Engineer: The target is an AlpA family transcriptional regulator from Rhodobacterales: MTALTNSTAIPAEPPKFSPAALVPNALLRTPDVCAVTGMARPTLYEAMAKGIFPRPIKLGEKSSAWGAAEVNMWCAYRLAGKTEDQLKTLVIELTEARKHCA

The starting binder is a nanobody: QVQLVESGGGLVQAGGSLRLSCAASGATSSLLRMTWFRQAPGKEREFVAAVFLIGGLTTYLPSVKGRFTISRDNAKNTVYLQMSSLKPEDTAVYYCGGTDPNSGGTPGNPDYWGQGTQVTVSS

Predicted starting complex, target first:
């Protein structure tokens, strides 16, 4: 995006955090995840590829989402100053935890 | 090293309640997740519930969801399993496990284990 937007437009800036992320069982789509984590979409995709952010769950054939609880866990680890290696371990453990719950 | 000690097991009638405790000591700042498992005679050890120590995410075995609640007291480095509506099928030795991301263990399996506490539910 160029440095200046027109002065008559209301900025299309997303909220700094998504209200849906405050609900423990909410399902978050990509725009909500980006708003909550502060990651741009390409950064989010790279983080998933590097194994430092969990991959989404499938809701249907063409629909995917993340649990708000998992996204908030990731944010809590980032705020606690955890390293990328510790985030990779968190992602593995979160993914394994999915296998044990309903 | 981390040491885990379970307590609170015992004999209870069906429909009753028990609260298990798992006290952690030692190098506990590295722990990521605390898990309850159980093992009945002749059966494999079974996941029951877990809590992540940062962020507080909890997960449960489907057959115990709604009856068991895992919680923690950060000030005491203690994790609890509140069990209610107990059934004879819940009879087992209950083990507390701790996952340490720095220990290099198998994903999903605790790196530290307690000695276990017996829970017996009579009909």
């Amino acid at each position: 995006m160029t440095a200046l937007t027109n002065s008559t437009a209301i900025p299309a800036e997303p909220p700094k955090f998504s209200p849906a992320a405050l609900v423990p069982n909410a399902l978050l789509r990509t725009p909500d995840v980006c708003a909550v984590t502060g990651m741009a979409r390409p950064t989010l995709y790279e983080a998933m590829a590097k194994g430092i952010f969990p991959r989404p769950i499938k809701l249907g054939e063409k629909s995917s989402a993340w649990g708000a609880a998992e996204v908030n866990m990731w944010c809590a680890y980032r705020l606690a100053g955890k390293t990328e290696d510790q985030l990779k371990t968190l992602v593995i453990e979160l993914t394994e935890a999915r296998k044990h719950c309903a | 090293q981390v040491q885990l000690v379970e307590s609170g097991g015992g004999l209870v009638q069906a429909g009753g309640s028990l609260r298990l405790s798992c006290a952690a000591s030692g190098a506990t700042s590295s722990l990521l997740r605390m898990t309850w498992f159980r093992q009945a005679p002749g059966k494999e050890r079974e996941f029951v519930a877990a809590v992540f120590l940062i962020g507080g995410l909890t997960t449960y075995l489907p057959s115990v969801k709604g009856r068991f609640t895992i919680s923690r007291d950060n000030a005491k480095n203690t994790v609890y399993l509140q069990m209610s509506s107990l059934k004879p099928e819940d009879t087992a030795v209950y083990y507390c496990g701790g996952t340490d991301p720095n220990s290099g263990g198998t994903p999903g399996n605790p790196d530290y284990w307690g000695q276990g506490t017996q829970v017996t539910v009579s009909s």

Where is the site?

Analyst: It lies in the target's mostly helical C-terminal stretch, from A69 onward, though the starting nanobody has no reliable pose. Numbering runs sequentially along each chain, without an antibody scheme. All structures and binding effects here are computed, and none has been checked by experiment. Each variant is built on the best design so far, called the template.

Engineer: What does T59Y do in the binder's CDR2?

Analyst: It is predicted to bind better than the start and becomes the template. A defined pose appears, with the tyrosine against target A97 and H100. The larger ring probably reaches a helix surface that threonine cannot cover.

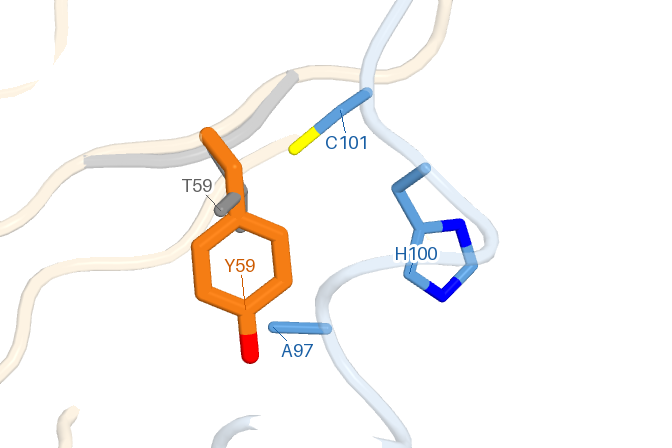
T59Y near target A97, H100 and C101, with the old binder laid onto the new pose, the old side chain gray, the new one orange and target residues blue. Dashes in these pictures mark polar contacts in a single prediction; the description keeps to bonds found in a majority of the models.

Engineer: And Y59Q together with N102Y in CDR3?

Analyst: The pair scores far below the template. Y59 rests on target A97 and H100, while binder N102 has no steady partner, and the variant has no dependable pose. Losing the ring at 59 is a plausible cause, but the two edits cannot be separated.

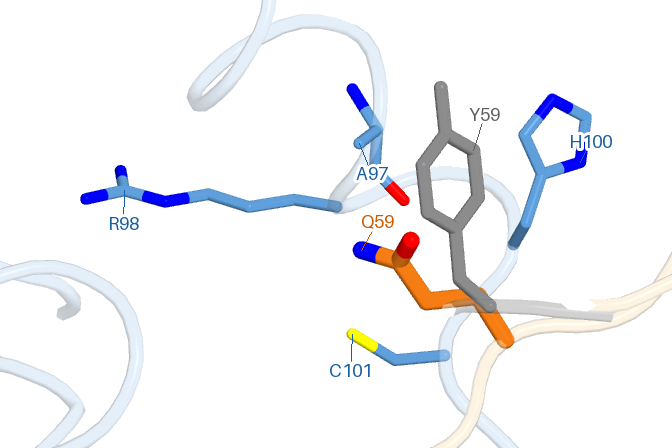
Y59Q beside target A97, R98, H100 and C101.

Engineer: What about T99L and T106P, both in CDR3?

Analyst: They bring a predicted loss. Leucine packs against target E93, which threonine only grazes, and position 106 has no lasting contact either way. Binder R33 gains a hydrogen bond to the E93 backbone and L57 reaches target A69 and E70, but Y59 leaves target H100. The added contacts may reflect a shifted fit rather than a better one.

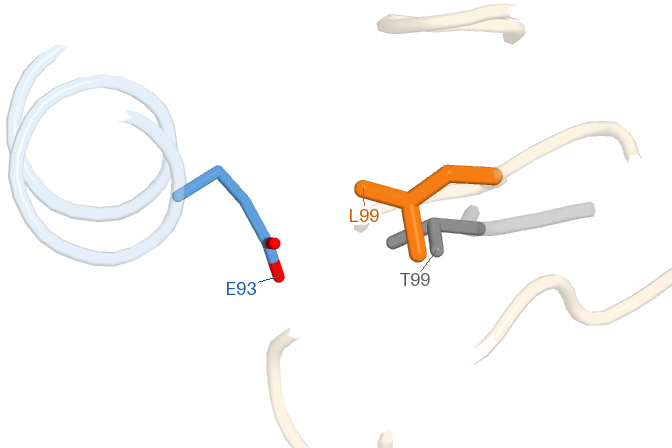
T99L next to target E93.

Engineer: How does R33Y in CDR1 fare?

Analyst: It is predicted to bind far worse. Arginine lies against target E93 and forms a salt bridge with it, whereas the tyrosine variant has no settled pose. A neutral ring cannot pair charges with the glutamate, which likely explains the loss.

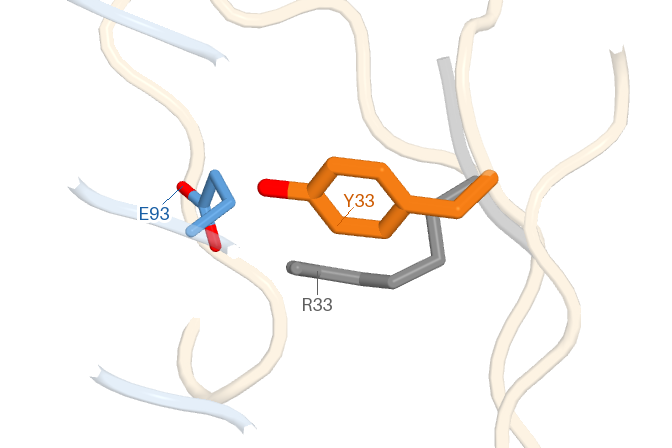
R33Y near target E93, with the variant laid onto the template's pose.

Engineer: And F52Y in CDR2?

Analyst: That is a large predicted loss. Phenylalanine sits among target M73, L90, E93 and L94, and with tyrosine the binder can no longer be placed reliably. The patch is mostly nonpolar, so the added hydroxyl may be crowded or buried without a hydrogen-bond partner.

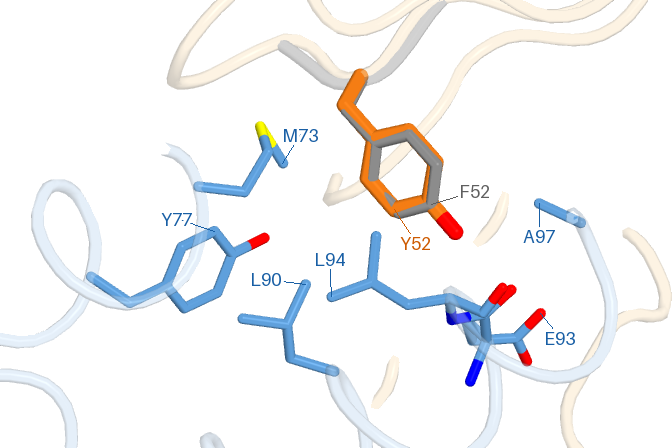
F52Y overlaid on the template's pose, among target M73, Y77, L90, E93, L94 and A97.

Engineer: What happens with G55F in the same loop?

Analyst: It scores far below the template. Glycine just brushes target M73 and A76, and phenylalanine leaves the pose uncertain. There may be little room beside the helix, or the loop may need a backbone shape that glycine adopts most easily.

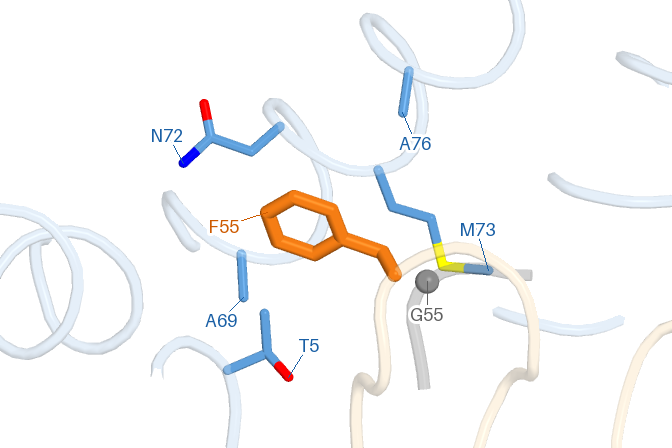
G55F with target T5, A69, N72, M73 and A76.

Engineer: Back in CDR1, what does R33H do?

Analyst: The predicted loss is large. Arginine's salt bridge to target E93 gives way to an undefined pose. Histidine is shorter and mostly uncharged at neutral pH, so, like tyrosine, it points to a need for positive charge here.

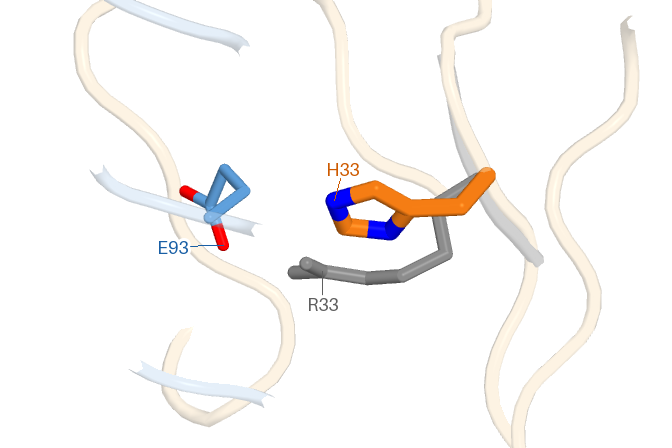
R33H near target E93, overlaid on the template's pose.

Engineer: And T99E in CDR3?

Analyst: This variant is predicted to bind much worse. Threonine lightly touches target E93, and no clear pose survives the edit. Putting one carboxylate beside another probably causes repulsion, close to the salt bridge made by binder R33.

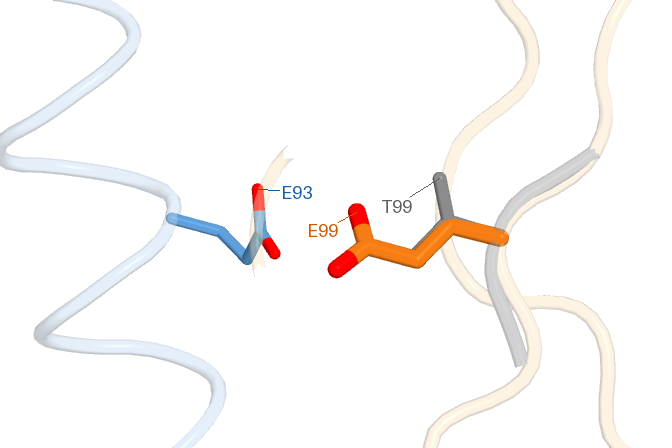
T99E beside target E93, overlaid on the template's pose.

Engineer: How about N102T, further along CDR3?

Analyst: It scores below the template. The asparagine has no consistent contact with the target, yet the threonine variant lacks a reliable pose. The contacts do not explain this result.

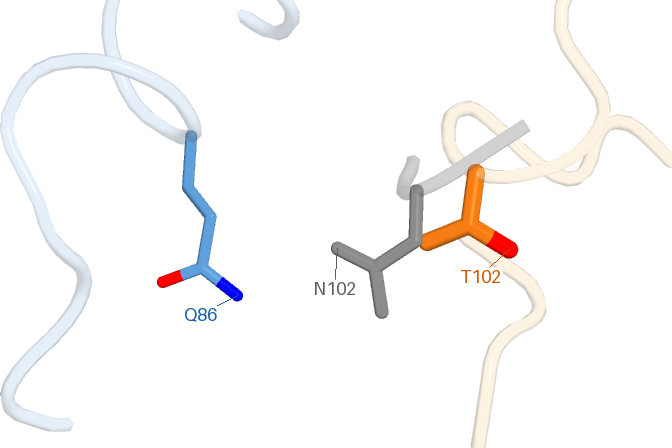
N102T with target Q86.

Engineer: What does F52R do in CDR2?

Analyst: It is predicted to bind far worse. The ring's packing on target M73, L90, E93 and L94 is replaced by no definite arrangement. Although E93 is nearby, arginine would bring charge into a largely hydrophobic patch. Together with F52Y, this suggests that the spot tolerates polar groups poorly.

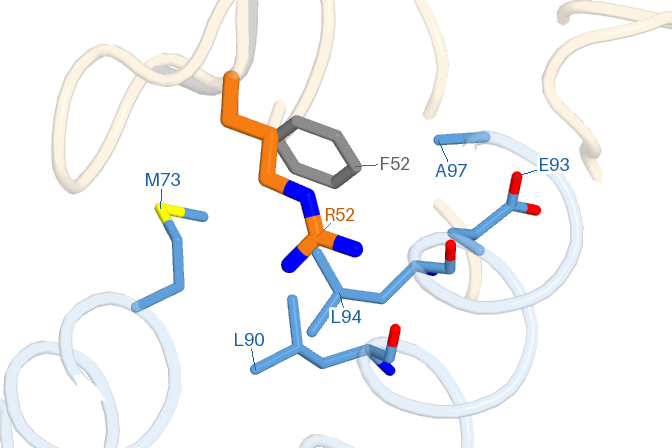
F52R overlaid on the template's pose, among target M73, L90, E93, L94 and A97.

Engineer: And L57K, also in CDR2?

Analyst: A large predicted loss follows. Leucine leans on target M73, while the lysine variant has no trustworthy pose. A flexible, charged side chain is probably a poor substitute against methionine. The template still carries only T59Y.

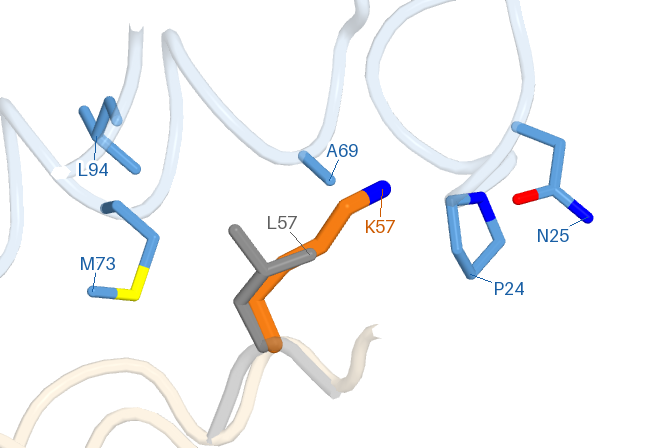
L57K overlaid on the template's pose, with target P24, N25, A69, M73 and L94.

Engineer: What about P101F with N102D in CDR3?

Analyst: The pair gives a large predicted gain, and both edits join the template. Proline packs only against target T89, whereas phenylalanine covers target Y77, K82 and Q86 and hydrogen-bonds to T89 through its backbone. Position 102 still has no steady partner. Elsewhere, binder L32 gains packing on target L90, and binder I54 gains packing on target A80 and a backbone hydrogen bond to Y77. Phenylalanine offers a broad ring and the backbone NH that proline lacks, which may help, but neither edit is tested alone.

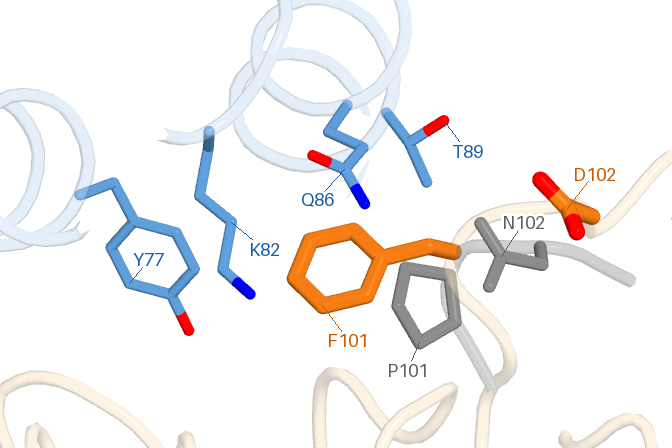
P101F and N102D with target Y77, K82, Q86 and T89.

Engineer: How does G55P in CDR2 fare?

Analyst: It scores far below the new template. Glycine skims target M73 and A76, and proline packs against M73. Binder F52 reaches target A97, and binder Y59 and D102 gain hydrogen bonds to target E70 and Q86, respectively. However, binder I54 comes off target A76 and A80. As with phenylalanine, replacing this glycine may distort the loop.

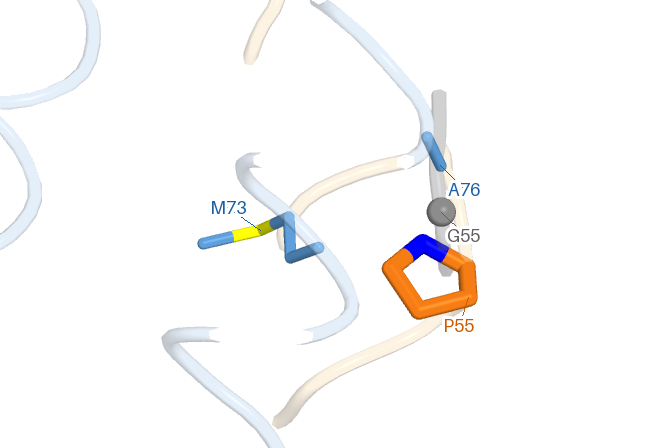
G55P beside target M73 and A76.

Engineer: And its neighbor, I54Y?

Analyst: It is predicted to bind much worse. Tyrosine keeps isoleucine's packing on target A76, Y77 and A80 and its backbone hydrogen bond to Y77, and adds packing and a hydrogen bond with target K82. The backbones of binder L32 and L53 also bond to Y77, and F52 reaches target A97. These contacts leave the loss unexplained, so more contacts need not mean a better design.

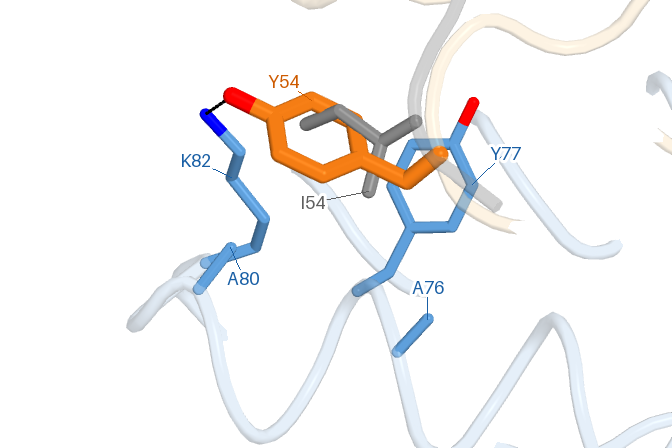
I54Y with target A76, Y77, A80 and K82.

Engineer: What do T99G and P107F do together in CDR3?

Analyst: They produce a large predicted loss. In this template T99 packs against target E93, a contact glycine gives up. Position 107 moves from target I92 and E96 to A97 and H100. Binder R33 and T106 gain packing on target E93 and E96, respectively, but binder G108 loses its backbone hydrogen bond to E93. The loop seems to shift along the helix, and either edit could be responsible.

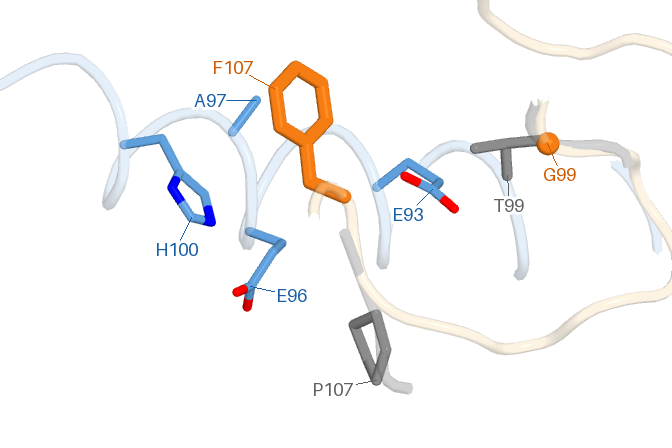
P107F and T99G with target E93, E96, A97 and H100, the old binder laid onto the new pose.

Engineer: What about L57I in CDR2?

Analyst: The variant scores far below the template. Leucine contacts target M73, and isoleucine adds A69 and E70. Binder L32 and Y59 gain hydrogen bonds to target Y77 and E70, respectively, and F52 meets target A97, while I54 loses target A80. Branching nearer the backbone may nudge CDR2 out of place, though the contacts hardly account for so large a drop.

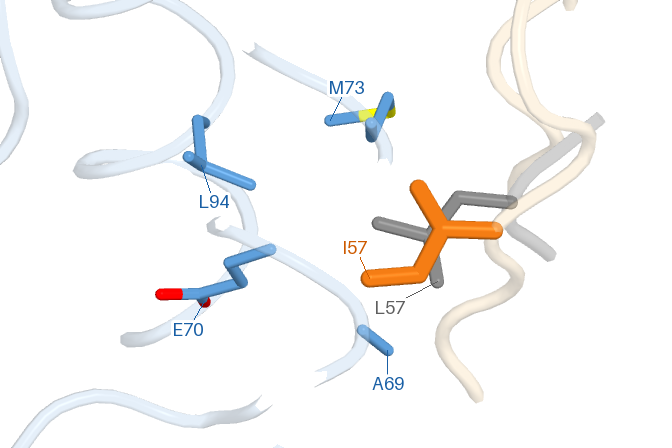
L57I near target A69, E70, M73 and L94.

Engineer: And L32T in CDR1 with Y59K in CDR2?

Analyst: That combination is predicted to bind far worse. In the template, L32 nestles among target Y77, T89, L90 and E93, and Y59 lies on target A97 and C101. The variant has no convincing pose. Both edits replace good packing groups with more polar ones, so either or both could matter.

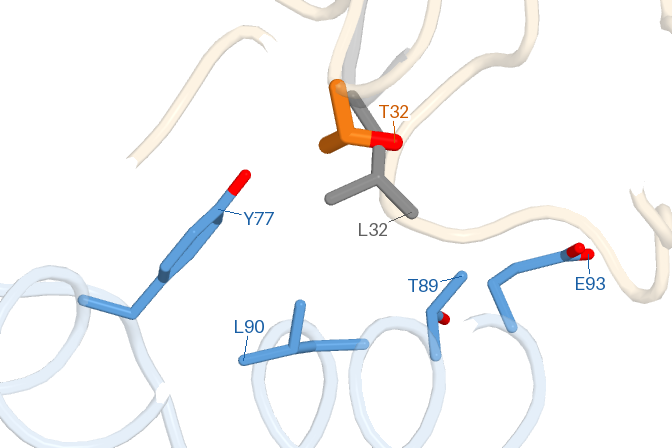
L32T overlaid on the template's pose, among target Y77, T89, L90 and E93.

Engineer: What does Y59P do alone?

Analyst: It brings a large predicted loss. Where tyrosine packs on target A97 and C101, proline only grazes those residues and H100. Binder F52 gains target A97, but L32 loses its packing on target Y77, and I54 on target A80. Along with threonine, glutamine and lysine at 59, this fits the idea that the ring helps seat the binder.

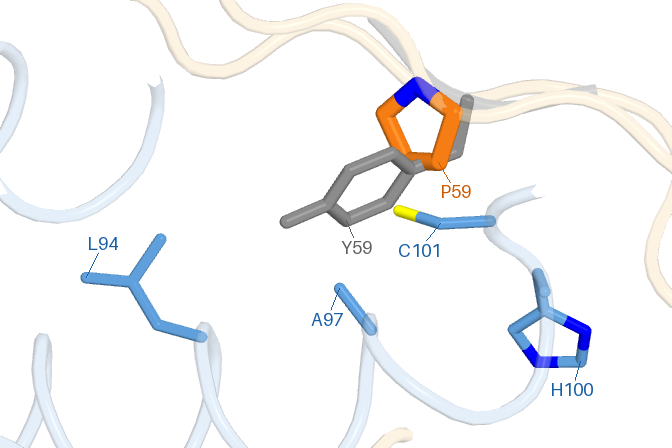
Y59P with target L94, A97, H100 and C101.

Engineer: How does R33K in CDR1 fare?

Analyst: It scores above the template and is kept. Lysine preserves the salt bridge to target E93, and neighboring binder L32 gains a backbone hydrogen bond to target Y77. Unlike tyrosine and histidine, lysine retains a full positive charge, and its smaller tip may let the loop settle closer.

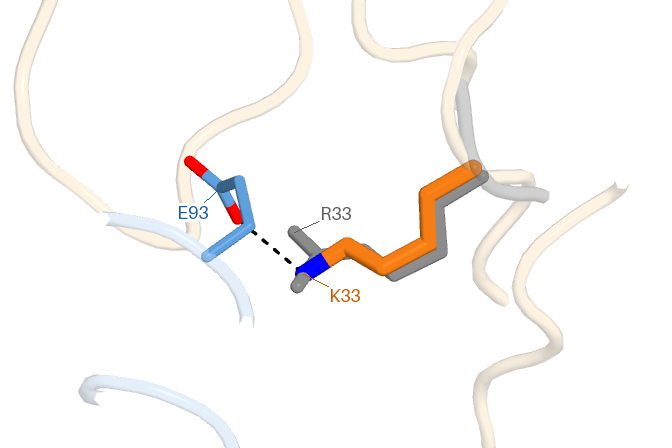
R33K beside target E93.

Engineer: Which design is best overall?

Analyst: The one carrying R33K, T59Y, P101F and N102D, which has a confidently modeled interface and is predicted to bind far better than the start: QVQLVESGGGLVQAGGSLRLSCAASGATSSLLKMTWFRQAPGKEREFVAAVFLIGGLTYYLPSVKGRFTISRDNAKNTVYLQMSSLKPEDTAVYYCGGTDFDSGGTPGNPDYWGQGTQVTVSS

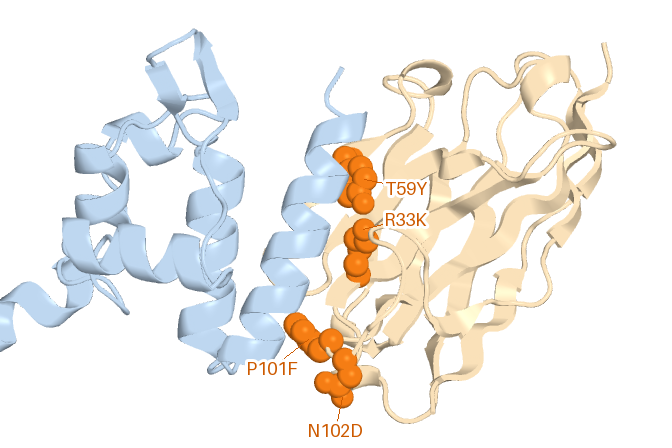
The whole final complex, with the target pale blue, the binder pale orange and the side chains that differ from the start as orange spheres.

Engineer: So what does this target want from a binder?

Analyst: The predictions favor closely fitted nonpolar side chains on its helices, plus a salt bridge. Binder L32 and F52 cover the patch around target L90, I54 lies on target A76, Y77 and A80, and L57 meets target M73. Binder position 33 needs a positive charge facing target E93, with lysine preferred over arginine. Binder T99 and the G108 backbone also engage that glutamate, while P107 rests on target I92 and E96.

Aromatic rings are favored at both ends of the site: tyrosine at binder 59 against target A97 and H100, and phenylalanine at binder 101 against target Y77, K82 and Q86, though the latter is seen only alongside D102.

The predictions argue against a neutral residue at binder 33, an acid at 99, polar or charged groups at 52, lysine at 57, losing the ring at 59 and replacing G55. Even I54Y and L57I, which add contacts, are predicted to bind far worse, so CDR2 appears to need the right shape as well as the right chemistry.